A surface of leucines, prolines and methionines offers a binder few side chains to pair with by charge or hydrogen bond. This site, on an alpha/beta hydrolase fold-3 domain-containing protein, posed that problem across several helices and loops, with polar residues scattered among the nonpolar ones.

The target sequence was: MASEHLPSLDFDPELSAILPLLPLPKGLTVEMLPALRQATSQATHAESTIAGRPIRHREIDIDGPNGKITLSILEKIDSTIQKNRPGFYYIHGGGRILGNRFSGLETVLEWVEKLDAVCISVEYRLAPEFQGTSAVEECYKGLEWIGEKFDQLGIDPAKLMIAGQSSGGGLAAGIALLTRDRKGPLLSAQLLMCPQLDDQNNTVSSRQFLHRGIWNGKDNALGWQCVLGGSNEVSPYLSPSRATDLTGLPPAYIDVGSAEVFRDEDVKYATRLWESGVQTELHVWSGGYHVFDMMAPSSELARKAIAARTAWVVKLLS

The starting design, a 65-residue minibinder, was: DKRYYFSEDQQKKFKKVFGELLDKMSKGPLSDEEIMEEIRVNVGIDDPDVIYYLLKFFKAFVAVF

The two are predicted to dock like this:
């Protein structure tokens, strides 16, 4: 125990019931990444994610700063509109060191069906192999491509939302900053689900959950070290908490569990968005751990969180 | 709502089986059916609903981590 003792917070009882099943972490290491990426690739791909939904999937490769980038395009099989539809640009999570373009995509596919929307998901290169702003720049190329192809995609340019979960939420927020600053394609909204926003990893919540929960403070420290590689200067497009000017950003939805590393940085970012005149909805779910909606989708807390996101998405895109 | 309670011995078996499955999956293809059979045999669970729940839990964990 450190010389400073922090009060602990309990996990929601329904959510905590499944935690004893987790393999006890000895801590995430760089050496584990190839094996974890292979396991993710086996578990999480187009077929497993679509899982019988009436959604079709197609792929396109675009040119990016580090070579070809794959975009997946997902839409209803029986779309009758075919044009002027809402759009989602989805950025996957995994600490920028893990995951693929299908990781966590199920939450967006529900909205593709509900709203007859078009989802584009980007396969960006991961750290530590590609460090610094590499991921955000690759994702920005995807956004530029979407902005050039609204008509072909059948997307209403006034209804393009960027969405991301965990580190994908951080990338989404960074892309919102980047497109504002570069006068690139406009975003109508940013949906930031338990986003990783602050490379400093030095909040009260990051210390309360240094060793507890999913994506604990030690995992978060490793993820940022892989991304930064020892750099002392950190771009706000990589770590959005560092941005000094949040004016002109699209409306935001931010949620996070109270019992996870990202709680404090997400509440602070939401507060700063309000201070900058950006309309923002914030939910802090009592007792939620990181990505509890993925881990325990049948739980009451997960159902409430998904319903709240859905209500906001419908309001913003209808 | 599938809230399942597991004894300490079952929890130990689940952790061991999940660790072995993660290792196998990192080395080559492993189907959902193979994963469920490992859960059934090596954890000793016969209820198909519980087996399916644990499959989904395992895959969600792999997707996060």
């Amino acid at each position: 125990m450190a010389s400073e003792h922090l009060p602990s917070l309990d996990f929601d009882p329904e959510l905590s019931a499944i935690l004893p099943l987790l393999p006890l972490p000895k801590g995430l290491t760089v050496e584990m990444l190839p094996a974890l990426r292979q396991a993710t690739s086996q578990a999480t791909h187009a077929e497993s994610t679509i899982a019988g939904r009436p959604i079709r999937h197609r792929e396109i490769d675009i040119d990016g700063p580090n070579g070809k980038i794959t975009l997946s395009i997902l839409e209803k099989i029986d779309s009758t509109i075919q044009k002027n539809r809402p759009g989602f640009y989805y950025i996957h999570g995994g600490g920028r060191i893990l995951g693929n373009r299908f990781s966590g995509l199920e939450t967006v596919l529900e909205w593709v069906e509900k709203l007859d929307a078009v989802c584009i998901s980007v396969e960006y290169r991961l750290a530590p192999e590609f460090q610094g702003t590499s991921a955000v720049e690759e994702c920005y190329k995807g956004l530029e491509w979407i902005g050039e192809k609204f008509d072909q995609l059948g997307i209403d340019p006034a209804k393009l939302m960027i969405a991301g979960q965990s580190s994908g939420g951080g990338l989404a927020a960074g892309i919102a900053l980047l497109t504002r600053d570069r006068k690139g394609p406009l975003l109508s909204a940013q949906l930031l689900m338990c986003p990783q926003l602050d490379d400093q990893n030095n909040t009260v919540s990051s210390r309360q959950f240094l060793h507890r929960g999913i994506w604990n403070g030690k995992d978060n420290a490793l993820g940022w070290q892989c991304v930064l590689g020892g750099s002392n200067e950190v771009s706000p497009y990589l770590s959005p908490s560092r941005a000094t000017d949040l004016t002109g950003l699209p409306p935001a939805y931010i949620d996070v569990g109270s019992a996870e590393v990202f709680r404090d940085e997400d509440v602070k970012y939401a507060t700063r968005l309000w201070e900058s005149g950006v309309q923002t909805e914030l939910h802090v779910w009592s007792g939620g751990y990181h990505v509890f909606d993925m881990m325990a989708p049948s739980s009451e807390l997960a159902r409430k969180a998904i319903a709240a996101r859905t209500a906001w998405v419908v309001k913003l895109l209808s | 709502d599938k809230r399942y309670y597991f004894s300490e011995d079952q929890q130990k078996k689940f952790k061991k089986v999940f660790g072995e499955l993660l290792d196998k999956m990192s080395k080559g293809p492993l189907s959902d059916e193979e994963i469920m059979e490992e859960i059934r045999v090596n954890v000793g669970i016969d209820d198909p609903d519980v087996i399916y729940y644990l499959l989904k839990f395992f895959k969600a964990f792999v997707a996060v981590f």

All structures and outcomes described here were computed from models of the interface, not measured.

The first step put tyrosine in place of the binder's Phe18 and aspartate in place of Phe65, and predicted affinity decreased sharply. Phe18, in helix 1, had grazed target Leu21, while the terminal Phe65 had rested on target Leu28. The variant could not be placed reliably, so its contacts were unknown. Putting a charge beside a leucine may have been costly, but the two edits were not separated.

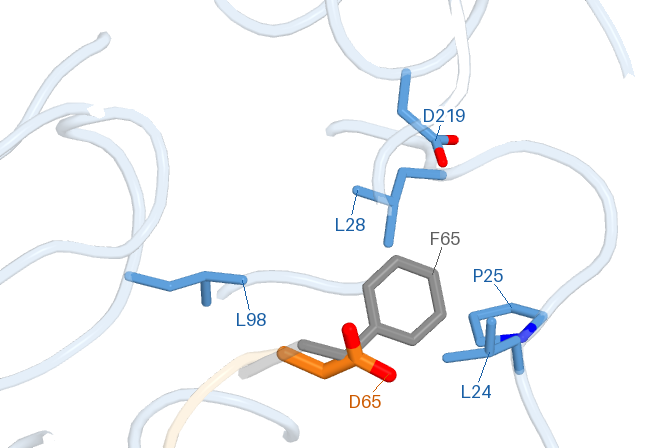
Aspartate in place of Phe65 near target Leu24, Pro25 and Leu28, with the old side chain gray, the new one orange and target residues blue. Dashes in these pictures mark polar contacts in a single prediction; the text goes by what most predictions agree on, which may be fewer bonds.

Tryptophan in place of Phe57, in helix 3, left computed binding about the same. The larger ring met the same target residues: Ile18, Leu21, Leu22 and Met295. New hydrogen bonds elsewhere, to target Pro20 and Gln42, brought no net benefit, and the starting design remained the running best.

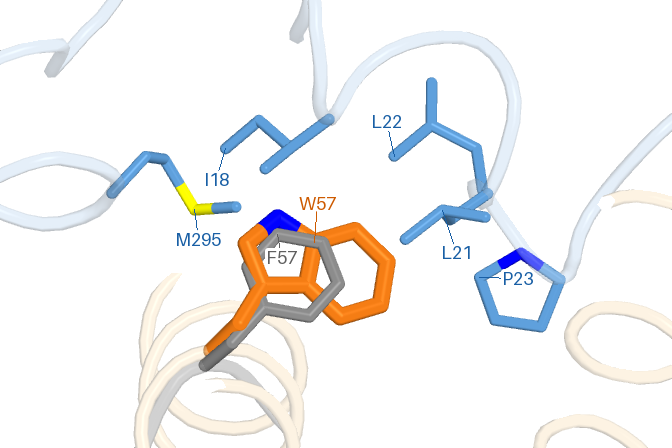
Tryptophan in place of Phe57, among target Ile18, Leu21, Leu22 and Met295.

Glycine in place of Ala60, a turn further along, made little predicted difference. The alanine methyl had lain against target Met295, whereas glycine only brushed the neighboring Met294. That small contact apparently contributed little, and the edit was not kept.

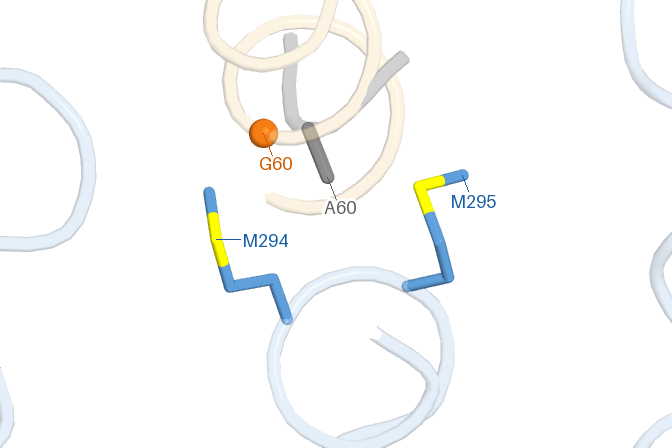
Glycine in place of Ala60, beside target Met294 and Met295.

With tyrosine in place of Lys59, also in helix 3, predicted affinity held level. Tyrosine kept the contact with target Ala43 and hydrogen-bonded to target Gln42, while binder Arg3 formed a salt bridge with target Glu14. Nonpolar contacts lost elsewhere may have offset these gains, and lysine stayed.

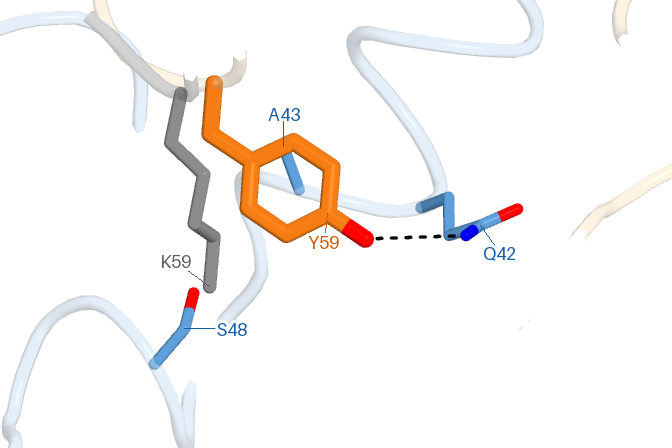
Tyrosine in place of Lys59, near target Gln42, Ala43 and Ser48.

Leucine in place of Met25, in helix 1, gave a better predicted binder, which became the running best. Methionine had reached Ala39, Gln42 and Ala43 on a target helix, and leucine kept all but Ala43. Binder Pro29 also settled against target Gln42, and Phe65 against target Leu98. The shorter, branched side chain may have let its surroundings seat more closely.

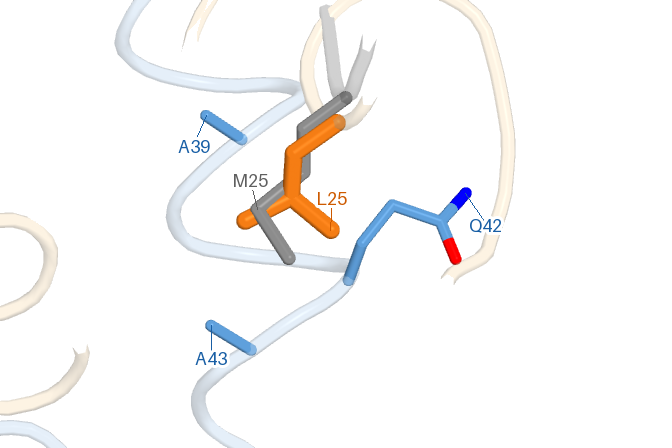
Leucine in place of Met25, facing target Ala39, Gln42 and Ala43.

The next step placed methionine in place of Phe6 and leucine in place of Ala60, and computed binding went down. Position 6, in the opening loop, still touched target Leu21, but position 60 shifted from target Met295 to Pro297. Binder Gln11, Phe57 and Phe61 lost contact with target Pro20, Met295 and Pro23, respectively. Extra bulk at position 60 may have displaced them, although losing the ring at position 6 could also have mattered. Both edits were dropped.

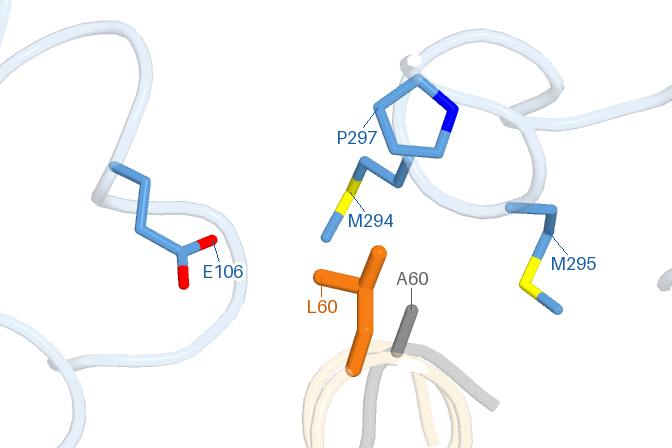
Leucine in place of Ala60, near target Met294, Met295 and Pro297.

With leucine in place of Phe57, predicted affinity increased greatly, and the edit was carried forward. Leucine retained target Ile18, Leu21 and Leu22 but did not reach Met295 in this model, and binder Val62 lost its packing against target Thr40. The contacts alone did not explain the gain. Since phenylalanine and tryptophan had fared alike, a branched aliphatic shape perhaps suited this patch better than either flat ring.

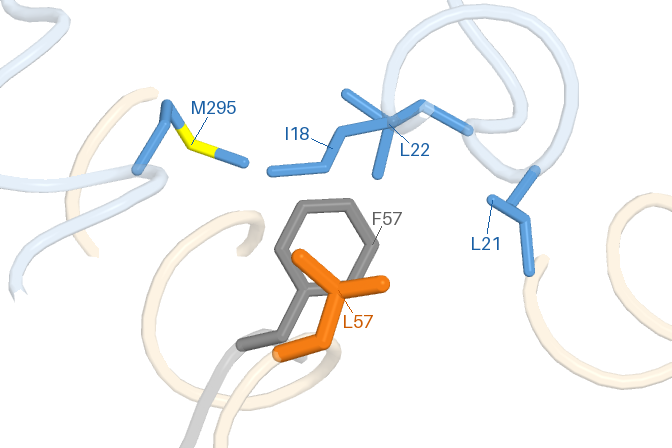
Leucine in place of Phe57, among target Ile18, Leu21, Leu22 and Met295.

Isoleucine in place of Arg3, together with glutamine in place of the binder's Leu22, raised computed binding, and both joined the running best. In the opening loop, arginine had only skimmed target Glu14, whereas isoleucine lay against Glu14, Ser298 and Ser299. Position 22, in helix 1, stayed at the fringe near target Leu36 and Ala39. Elsewhere, binder Tyr5 met target Ala17 and the Ala63 backbone hydrogen-bonded to target Ser103, while Ala60 and Val64 parted from target Met295 and Val291. The isoleucine's packing offered a plausible explanation, but neither edit was tested alone.

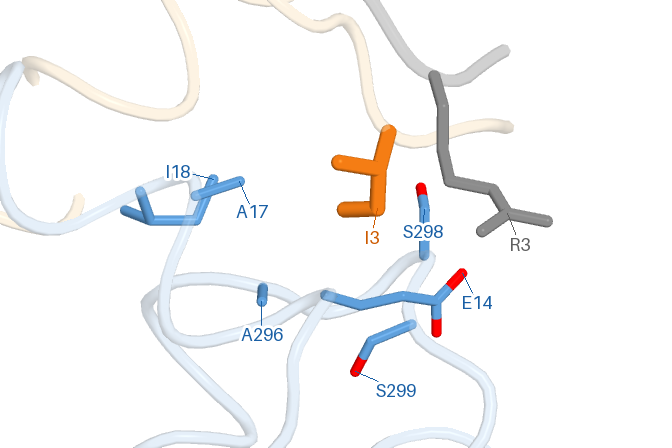
Isoleucine in place of Arg3, beside target Glu14, Ser298 and Ser299.

Arginine in place of Lys2 and leucine in place of Val64 left predicted affinity essentially unchanged. Either basic residue in the opening loop scarcely reached target Ser298. At the end of helix 3, leucine added target Val291 to the existing contact with Met294, to no evident advantage. Neither edit was retained.

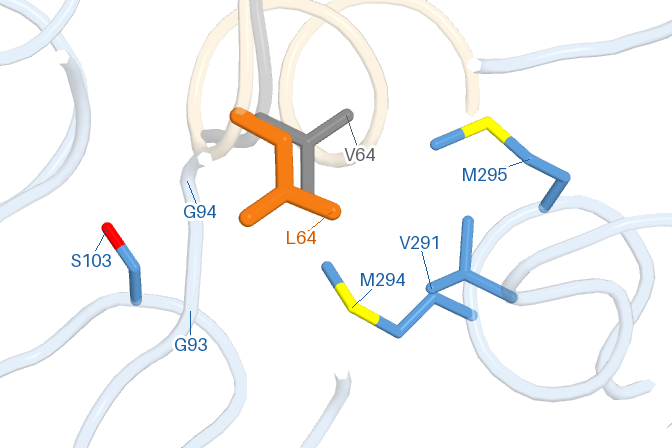
Leucine in place of Val64, near target Ser103, Val291 and Met294.

Tryptophan in place of Lys59 was expected neither to help nor to hurt. Lysine by now made only glancing contact, and the indole lay on target Gln42 and Ala43. However, binder Pro29, Leu57 and Phe61 each lost some packing. As with tyrosine, a ring here seemed to trade one contact for another, and the running best stood.

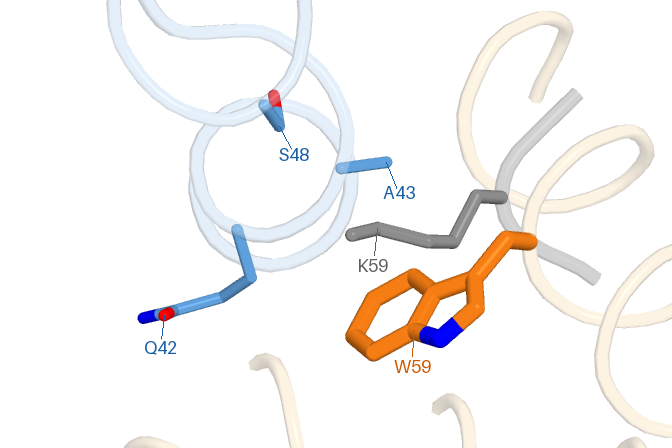
Tryptophan in place of Lys59, near target Gln42, Ala43 and Ser48.

Isoleucine in place of Phe14, in helix 1, increased predicted affinity and was kept. Both side chains rested on target Leu21, and no contact changed elsewhere to account for the result. As at position 57, a branched side chain may have fitted against that leucine more comfortably than a ring.

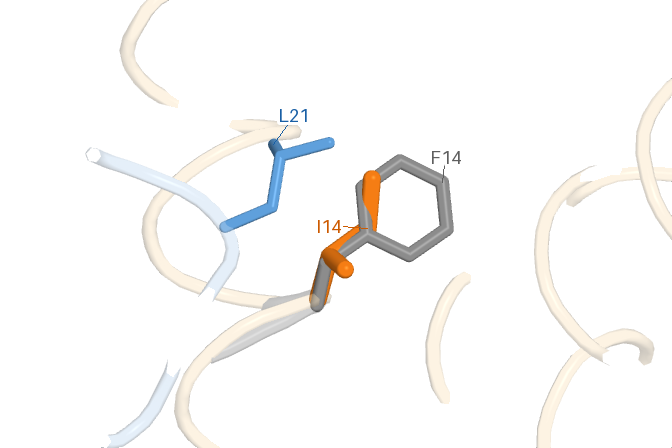
Isoleucine in place of Phe14, against target Leu21.

Leucine in place of Gln11 and tryptophan in place of Gly19, both in helix 1, made a poorer predicted binder and were discarded. Leucine kept glutamine's contacts with target Pro20 and Leu21, and tryptophan leaned on target Pro23, which glycine had hardly reached. Nothing in these contacts explained the decline. One or both edits may have left nonpolar surface exposed to water.

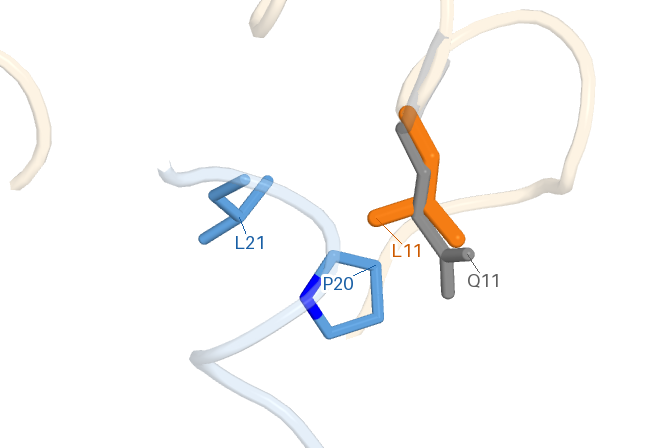
Leucine in place of Gln11, beside target Pro20 and Leu21.

With asparagine in place of Lys2 and glutamine in place of Phe61, computed binding hardly moved. Position 2 remained marginal. In helix 3, glutamine held target Leu22 and Pro23 but gave up Leu24 and Met295, and the binder's hydrogen bond to target Ser103 disappeared. New contacts from Val64 and Phe65 to target Val291 and Asp219 may have compensated. The pair was not adopted.

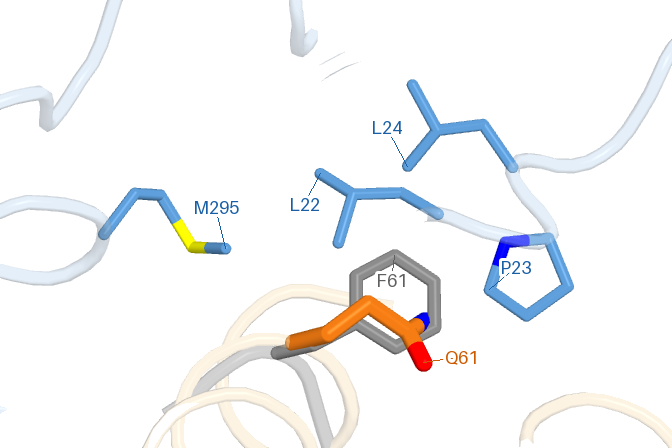
Glutamine in place of Phe61, among target Leu22, Pro23, Leu24 and Met295.

Valine in place of Lys15, in helix 1, had no appreciable effect on predicted affinity. Lysine had stretched along target Leu21, Leu22 and Pro23, and valine kept all but Leu22, while the backbone of binder Asp1 gained a hydrogen bond to target Arg303. Lysine's charge appeared dispensable here, though the running best kept it.

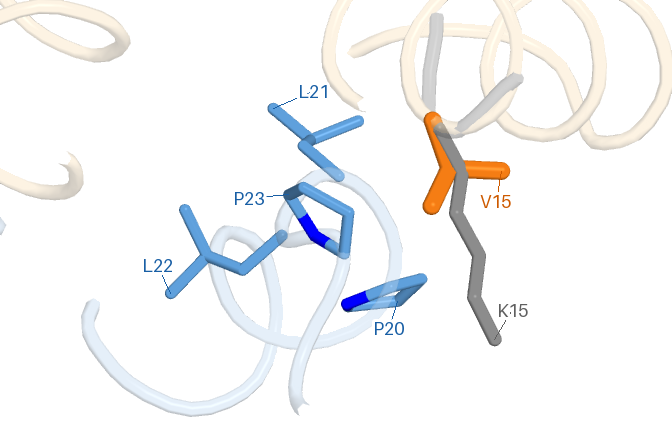
Valine in place of Lys15, alongside target Leu21, Leu22 and Pro23.

Histidine in place of Pro29, in the loop after helix 1, gave a comparable predicted binder and was set aside. A hydrogen bond to target Gln42 replaced proline's packing there, while binder Ile3 lost target Glu14 and the bond to target Ser103 broke. Surface hydrogen bonds compete with water, which may have limited the value of the new one.

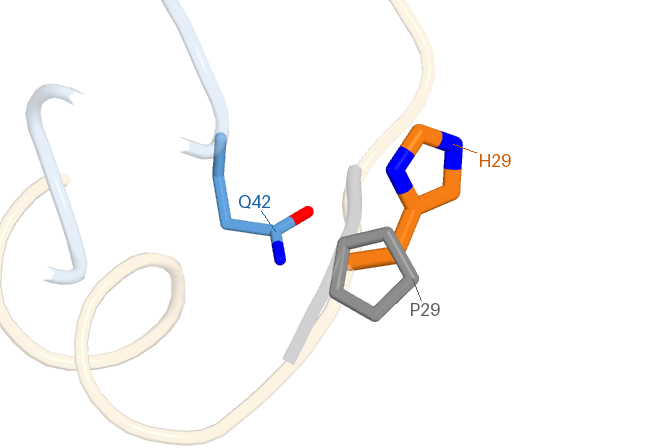
Histidine in place of Pro29, next to target Gln42.

The best design overall carried isoleucine in place of Arg3 and Phe14, glutamine in place of Leu22, and leucine in place of Met25 and Phe57. It was a far better predicted binder than the start, and its interface was modelled with confidence.

Its sequence was: DKIYYFSEDQQKKIKKVFGELQDKLSKGPLSDEEIMEEIRVNVGIDDPDVIYYLLKLFKAFVAVF

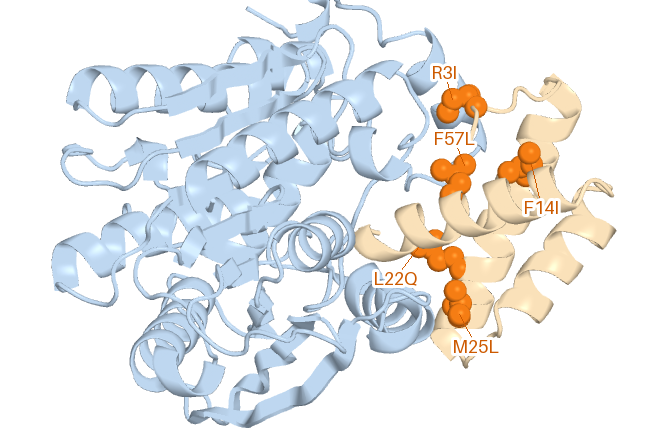
The whole final complex, with the target pale blue, the binder pale orange and side chains that differ from the start as orange spheres.

The predictions favored a binder that surrounded the target's nonpolar stretch from Ile18 to Pro25, using Phe6, Gln11, Ile14, Lys15, Phe18, Leu57, Phe61 and Phe65. Binder Leu25, Ser26, Pro29 and Val62 covered the target helix from Ala35 to Ala43, and the backbones of Val62 and Ala63 hydrogen-bonded to target Thr40 and Ser103. The clearest preference was for branched aliphatic side chains: leucine at position 57 above all, then leucine at 25 and isoleucine at 14. Isoleucine at 3 and glutamine at 22 were favored as a pair.

Larger side chains at 57 or 59, and added hydrogen bonds to target Gln42, brought no predicted gain. The edits to avoid were known only in combination: methionine at 6 with leucine at 60, leucine at 11 with tryptophan at 19, and especially tyrosine at 18 with aspartate at 65.